# Substitutions in a minibinder against a Coprococcus nitroreductase

An arginine in a loop marks one end of this site on a nitroreductase from Coprococcus. Beside it runs a stretch of backbone available for hydrogen bonding, and beyond that lies a patch of phenylalanine and valine side chains. The 67-residue binder meets this surface with its third helix and C-terminal tail.

Target sequence: MEFNKTIAARQSVRKFTEAQITDEQLKAILEAANAAPACMGQYDHLHLTVIQKPEILVQINAAFQKAVGDPNVQVTYGAPTVIYVSCKNEDEEIIKGCNAGVVMENMLLEAADLGLGAVYLFGVSQVLFANEEITKLLQIPEGFRTVSAIAVGTSADALQERTLGTDKISTTTL

Starting binder: QHYLIRELQELAEEVKVAPNSELREKYQILEELIEEVERERGELSEEEIIKAEQLINKIKYLIWQRN

Predicted structure:
Amino acid sequence: MEFNKTIAARQSVRKFTEAQITDEQLKAILEAANAAPACMGQYDHLHLTVIQKPEILVQINAAFQKAVGDPNVQVTYGAPTVIYVSCKNEDEEIIKGCNAGVVMENMLLEAADLGLGAVYLFGVSQVLFANEEITKLLQIPEGFRTVSAIAVGTSADALQERTLGTDKISTTTL
Amino acid sequence: QHYLIRELQELAEEVKVAPNSELREKYQILEELIEEVERERGELSEEEIIKAEQLINKIKYLIWQRN
Repeated sequence: MEFNKTIAARQSVRKFTEAQITDEQLKAILEAANAAPACMGQYDHLHLTVIQKPEILVQINAAFQKAVGDPNVQVTYGAPTVIYVSCKNEDEEIIKGCNAGVVMENMLLEAADLGLGAVYLFGVSQVLFANEEITKLLQIPEGFRTVSAIAVGTSADALQERTLGTDKISTTTL
Repeated sequence: QHYLIRELQELAEEVKVAPNSELREKYQILEELIEEVERERGELSEEEIIKAEQLINKIKYLIWQRN
């Protein structure tokens, strides 16, 4: 896919089919994550947890439902794959946020390039932040904590190419 | 039920239908309610504390997952 079409196709997908992504698609997404410009090139300050087992996805939804007191919320949106991004606790909050951000956007764009749907689980990750049950379930390495996640799969609805523009972000050219 | 639980419940319903342009104001209201819950913690039952925490988490989710 031409890159400008990938940018236009990237959108928050919140309804997925049951179809799992292929191993080749997962590999491409992980390669995109590893290519992100991490601060100081310190990739050992990052950790990825790939979740493809349905029983673990059910447990993530259940932990969130408990945390918000709402049994009807489905925070994975039915996606068959979720990838958590974790950062070293010792890093400054701005470094954790920036590193997670560049890793997340690379994964979102790669998913769009592959014709997949994806969504940045930012609000979900902040509610479950440092949740002891989730930390153990995801096998987060000691000294790390979850920062963000991506849900990825086949979109249940057709993806529409967005019209790109420069008006959303105020810009000064010098 | 404590008035703070009602106020949190009302905020959660307001956030569900609020346009994105209003979400920062809703978040400021949430921050004020969080402070009030901490000040009133001794006046809340254990069940009310759990419910308040759940509602706070839900409102954060409803605001921050708008992306």

All structures and binding effects here are computed from predictions of the interface, not measured.

## 1. Mutant E53F+N57I+W64V

Binder E53 grazes target A67, N57 hydrogen-bonds to the A67 backbone and rests against target V68 and V127, and W64 lies on target F122 and Q126. Our calculations indicate that the three substitutions strongly disfavor complex formation. No reliable pose emerges. Losing both a hydrogen-bonding amide and a broad ring is a plausible cause.

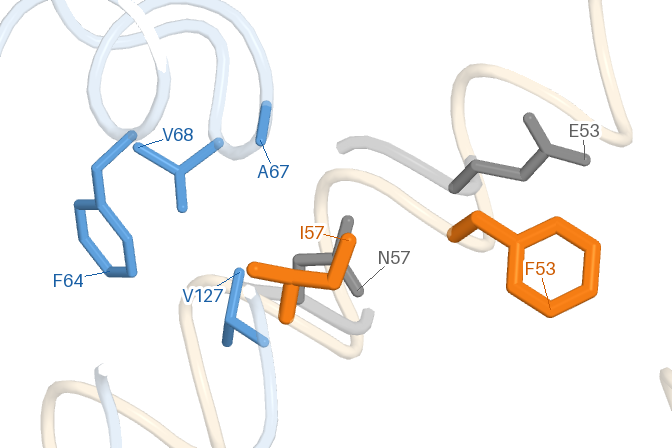
Binder N57I and E53F near target A67, V68 and V127, with old side chains gray, new ones orange and target residues blue. Here and below, any dashes link polar atoms that lie close in one sampled model; only those that persist from model to model count as bonds in the text.

## 2. Mutant N57A+K58D+N67W

Binder N57 bonds to the target A67 backbone, K58 forms a salt bridge with target D70, and N67 hydrogen-bonds to target S12, R14 and the Y120 backbone. Grafting these substitutions onto the starting design greatly loosens its predicted grip. The binder cannot be placed with confidence, perhaps because two polar anchors disappear while an acid now faces target D70.

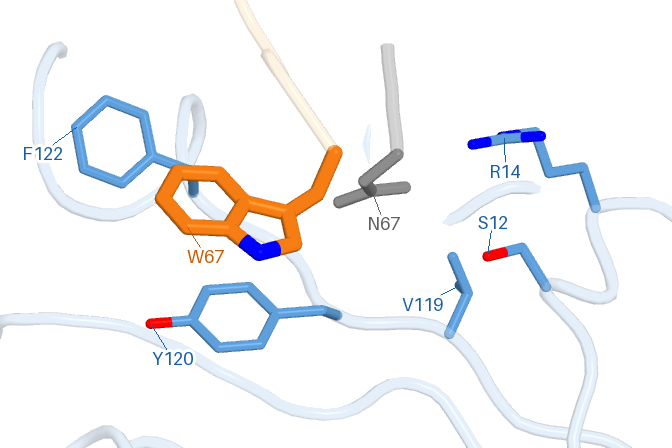
Binder N67W near target S12, R14 and Y120.

## 3. Mutant E53W+Y61L+Q65M

Binder E53 skims target A67, Y61 sits against target F64, V73 and V124, and Q65 hydrogen-bonds to the target backbone at Y120 and F122 through V124. When these substitutions go in, predicted affinity falls sharply. The pose is uncertain. Methionine cannot reproduce the amide's hydrogen bonds, and leucine probably covers less of the hydrophobic patch.

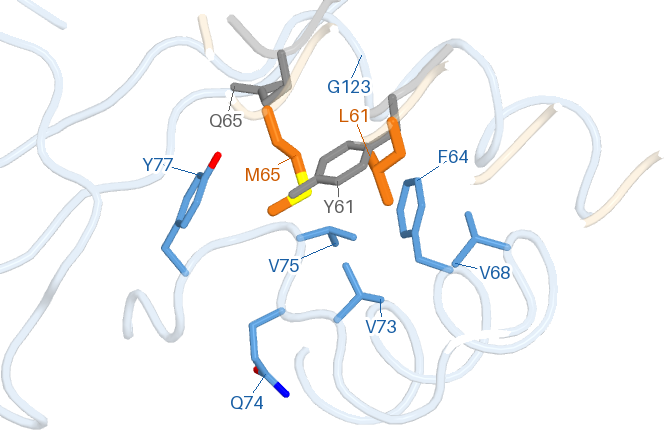
Binder Q65M and Y61L near target F64, V73 and G123.

## 4. Mutant K58Y+Y61W+Q65D

Binder K58 touches target V68 and D70, Y61 occupies the patch around target F64, and Q65 bonds to the target backbone around G123. With these substitutions installed, the design is predicted to be a superior binder, and all three carry forward.

Y58 keeps the contact with target V68 without the salt bridge. W61 meets target F64 and V73 and reaches V75 in place of V124. D65 hydrogen-bonds to the target F122 and G123 backbone, while its own backbone still holds target R14. The larger ring may fill the patch better, and a short carboxylate may suit backbone NH groups, though neither effect is isolated. The gain comes even as binder N67 loses its side-chain hydrogen bonds.

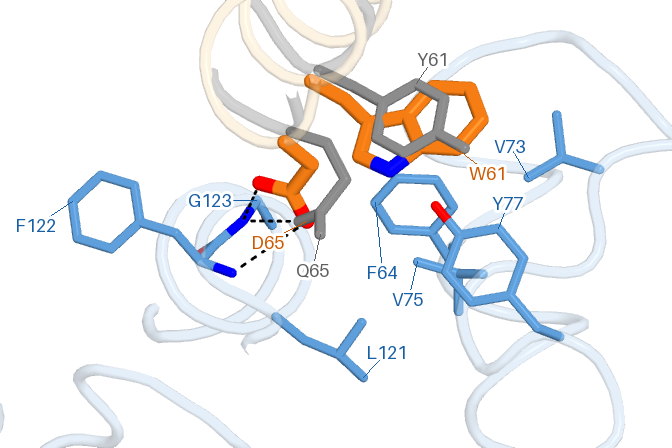
Binder Q65D and Y61W near target F64, V73, V75, F122 and G123.

## 5. Mutant N57Q+D65S+R66N

Binder N57 and D65 bond to the target backbone, and the R66 backbone bonds to target R14. In the prediction, this mutant looks like a much worse binder than the best design so far. All three new residues make only glancing contact, and a new hydrogen bond from binder Y58 to target D70 does not compensate. Glutamine may be too long, and serine too short, to keep the backbone bonds.

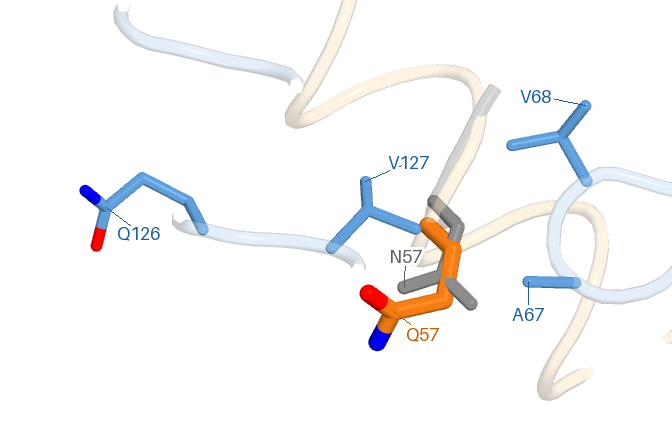
Binder N57Q near target A67, V68, Q126 and V127.

## 6. Mutant N57I+Y58R+D65N

Binder N57 bonds to target A67, Y58 leans on target V68, and D65 bonds to target F122 and G123. Calculations indicate that this combination strongly disfavors the complex. Without a dependable pose the cause is unclear, but isoleucine has no side-chain hydrogen bond to offer, and neutral asparagine may hold backbone NH groups less firmly than aspartate.

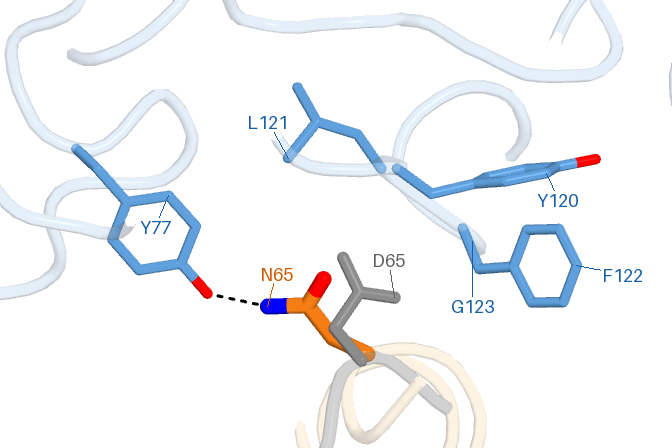
Binder D65N near target L121, F122 and G123.

## 7. Mutant E53D+N57H+W64F

Binder E53 brushes target A67, N57 bonds to that residue's backbone, and W64 spans target F122 and Q126. Adding these substitutions to the best design so far markedly weakens its modelled grip. D53 and H57 keep their predecessors' contacts, whereas F64 of the binder retains target F122 but loses Q126. The smaller ring is a reasonable suspect, although the contacts hardly explain so large a drop.

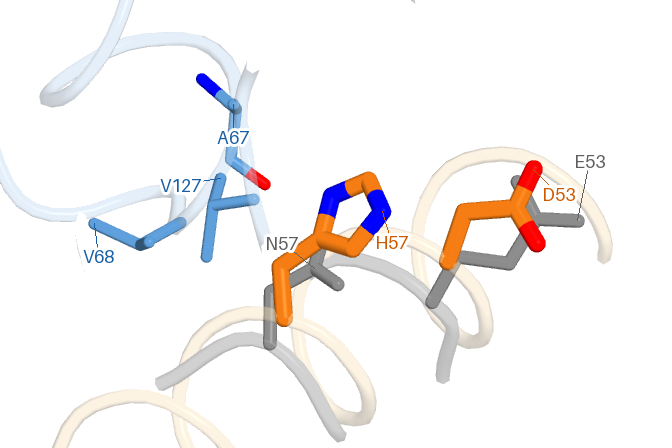
Binder N57H and E53D near target A67, V68 and V127.

## 8. Mutant E14Q+L30V+K51R

Binder E14, L30 and K51 lie in helices 1, 2 and 3 respectively, and none touches the target consistently. With these substitutions, predicted affinity rises, and all three are kept. Q14 and V30 stay off the interface, R51 just reaches target V68 and G69, and binder W64 gains contact with target G123. These small changes do not clearly account for the improvement.

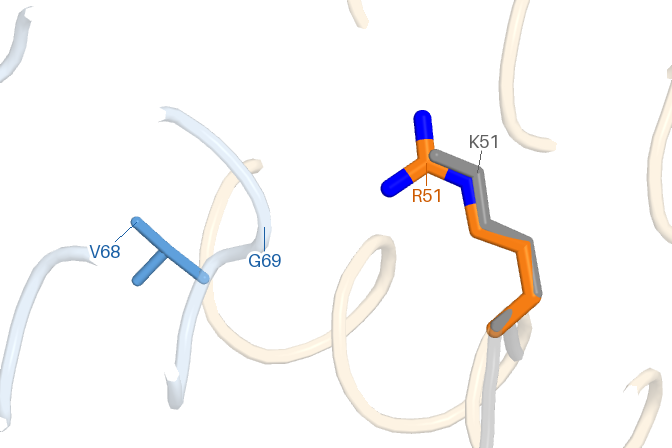
Binder K51R near target V68 and G69.

## 9. Mutant A12L+R24W+E40R

Binder A12 in helix 1 and R24 and E40 in helix 2 make no lasting target contact. Once substituted, the design is expected to be a superior binder, and it becomes the best design so far. The new residues also stay off the interface, yet binder Q54 gains contact with target A67, and Y58 now touches and hydrogen-bonds to target D70. The effect may be indirect, through how the bundle supports helix 3.

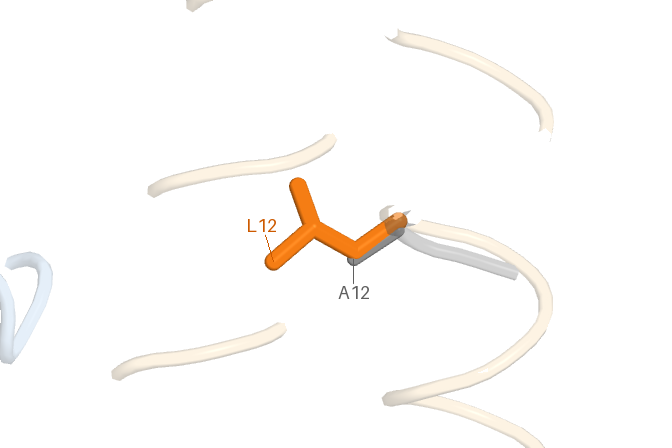
Binder A12L, with no target residue near enough to draw.

## 10. Mutant Y58D+D65Q+N67S

Binder Y58 contacts target V68, D70 and V73, and D65 holds the target backbone. N67 by now has its side-chain bonds to target S12, R14 and Y120 again. This mutant looks like a far worse binder in the calculation, which yields no trustworthy pose. Aspartate at 58 gives up ring packing and probably repels target D70, while serine may fall short of the tail's partners.

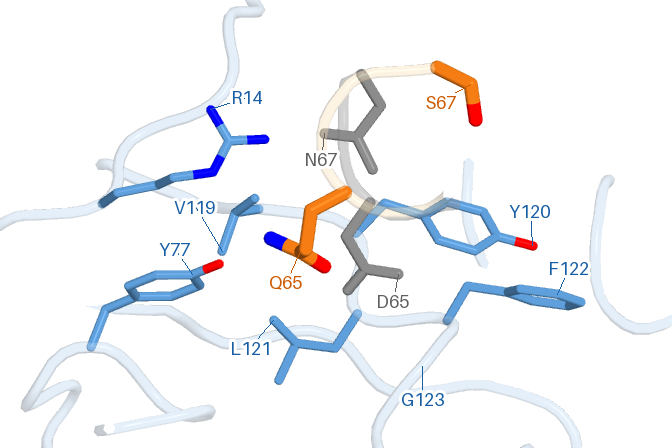
Binder D65Q and N67S, laid onto the earlier design's pose, near target R14, Y120, F122 and G123.

## 11. Mutant Q54V+D65F+R66Y

Binder Q54 hydrogen-bonds to the target K66 backbone, D65 bonds to target F122 and G123, and R66 grazes target R14. Our calculations show these substitutions strongly disfavoring association. The binding geometry is unresolved, plausibly because neither valine nor phenylalanine can replace the lost side-chain hydrogen bonds.

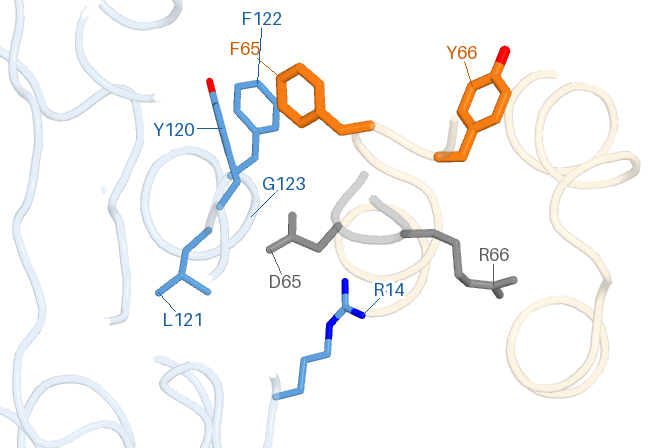
Binder D65F and R66Y, laid onto the earlier design's pose, near target R14, Y120 and F122.

## 12. Mutant N57E+Y58L+D65I

Binder N57 and D65 bond to the target backbone, and Y58 bonds to target D70. Grafting on these substitutions loosens the predicted grip considerably. No convincing pose is found. Leucine and isoleucine remove polar groups, and glutamate would be a poor partner if N57 donates its bond to the target A67 carbonyl.

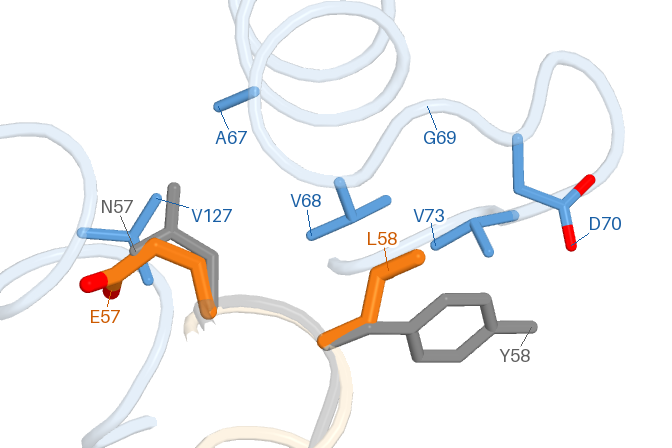
Binder Y58L and N57E, laid onto the earlier design's pose, near target A67, V68, D70 and V127.

## 13. Mutant Q54A+Y58L+D65F

Binder Q54 hydrogen-bonds to target K66, Y58 to target D70, and D65 to target F122 and G123. When all three are replaced, computed affinity drops steeply. Those bonds vanish and the pose shifts. F65 settles against target Y120 and F122, binder N57 loses its bond to target A67, and W61 leaves target V73 and G123. Nonpolar contacts and new bonds from binder R51 to the target backbone apparently cannot make up the loss.

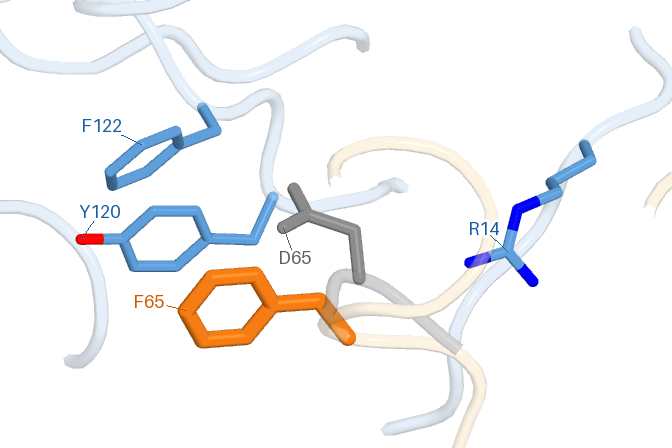
Binder D65F near target R14, Y120 and F122, with the old binder laid onto the new pose.

## 14. Mutant Q54R+D65E+R66H

Binder Q54 lies along target K66 through G69, D65 bonds to target F122 and G123, and R66 skims target R14. With these substitutions installed, the binder is predicted to be far inferior. R54 and E65 keep the backbone bonds, and H66 still skims target R14. However, R54 loses target A67, and E65 rests on target L121 instead of F122. The longer side chains may fit with strain, but the contacts leave the size of the loss unexplained.

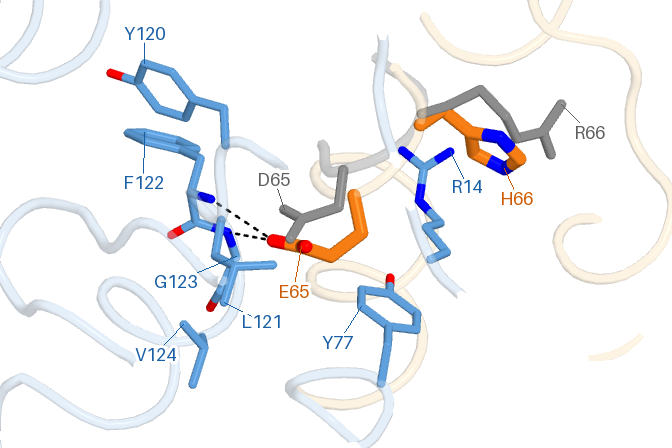
Binder D65E and R66H near target R14, L121, F122 and G123.

## 15. Mutant Q54K+Y58H+R66D

Binder Q54 bonds to the target K66 backbone, Y58 bonds to target D70, and R66 lightly touches target R14. As modelled, this mutant looks much worse than the best design so far. K54 loses its hydrogen bond, H58 bonds to the target V68 backbone instead of D70, and D66 makes no stable contact. Binder N67 also lets go of target S12 and Y120, suggesting that both ends of the interface weaken.

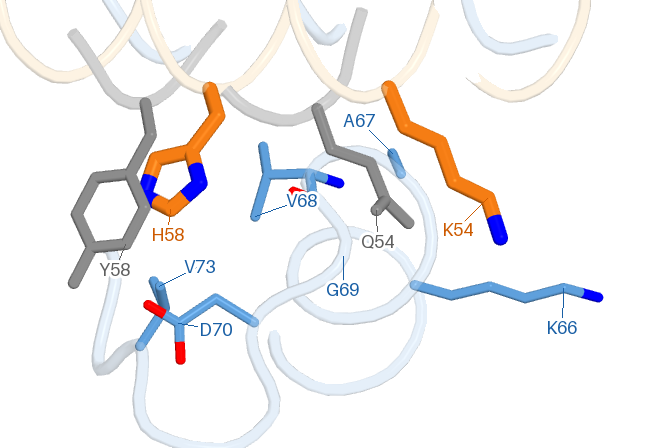
Binder Q54K and Y58H near target K66, V68 and D70.

## The final design and what the target favors

The best design overall is mutant 9, which carries A12L+E14Q+R24W+L30V+E40R+K51R+K58Y+Y61W+Q65D. It is predicted to bind far better than the start, with a confidently modelled interface.

Final binder: QHYLIRELQELLEQVKVAPNSELWEKYQIVEELIEEVERRRGELSEEEIIRAEQLINYIKWLIWDRN

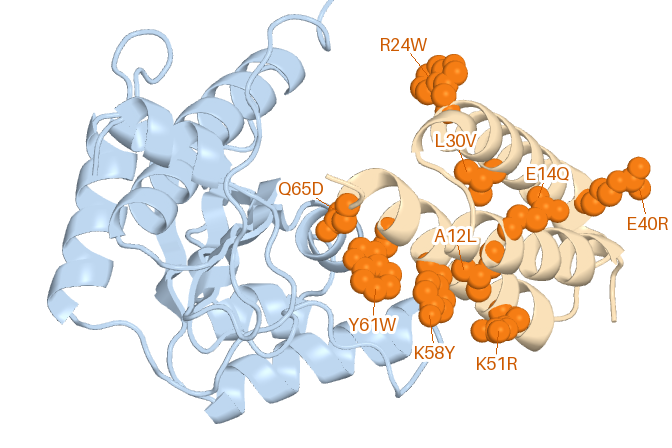
The final complex, with the target pale blue, the binder pale orange and side chains that differ from the start as orange spheres.

Every mutant changes three residues, so preferences at single positions are inferences. The predictions favor an aromatic center on binder helix 3: Y58 against target V68 and V73 with a hydrogen bond to D70, W61 on target F64, V73 and V75, and W64 across target F122, G123 and Q126.

Around those rings, they favor polar side chains sized to meet the target backbone: Q54 for target K66, N57 for target A67, D65 for target F122 and G123, and N67 for target Y120, with further bonds to S12 and R14. Substitutions away from this face can also help. Combinations to avoid are those that shrink the rings, put an acid at binder position 58, or make the polar anchors hydrophobic. Even conservative changes to the length of these anchors call for caution.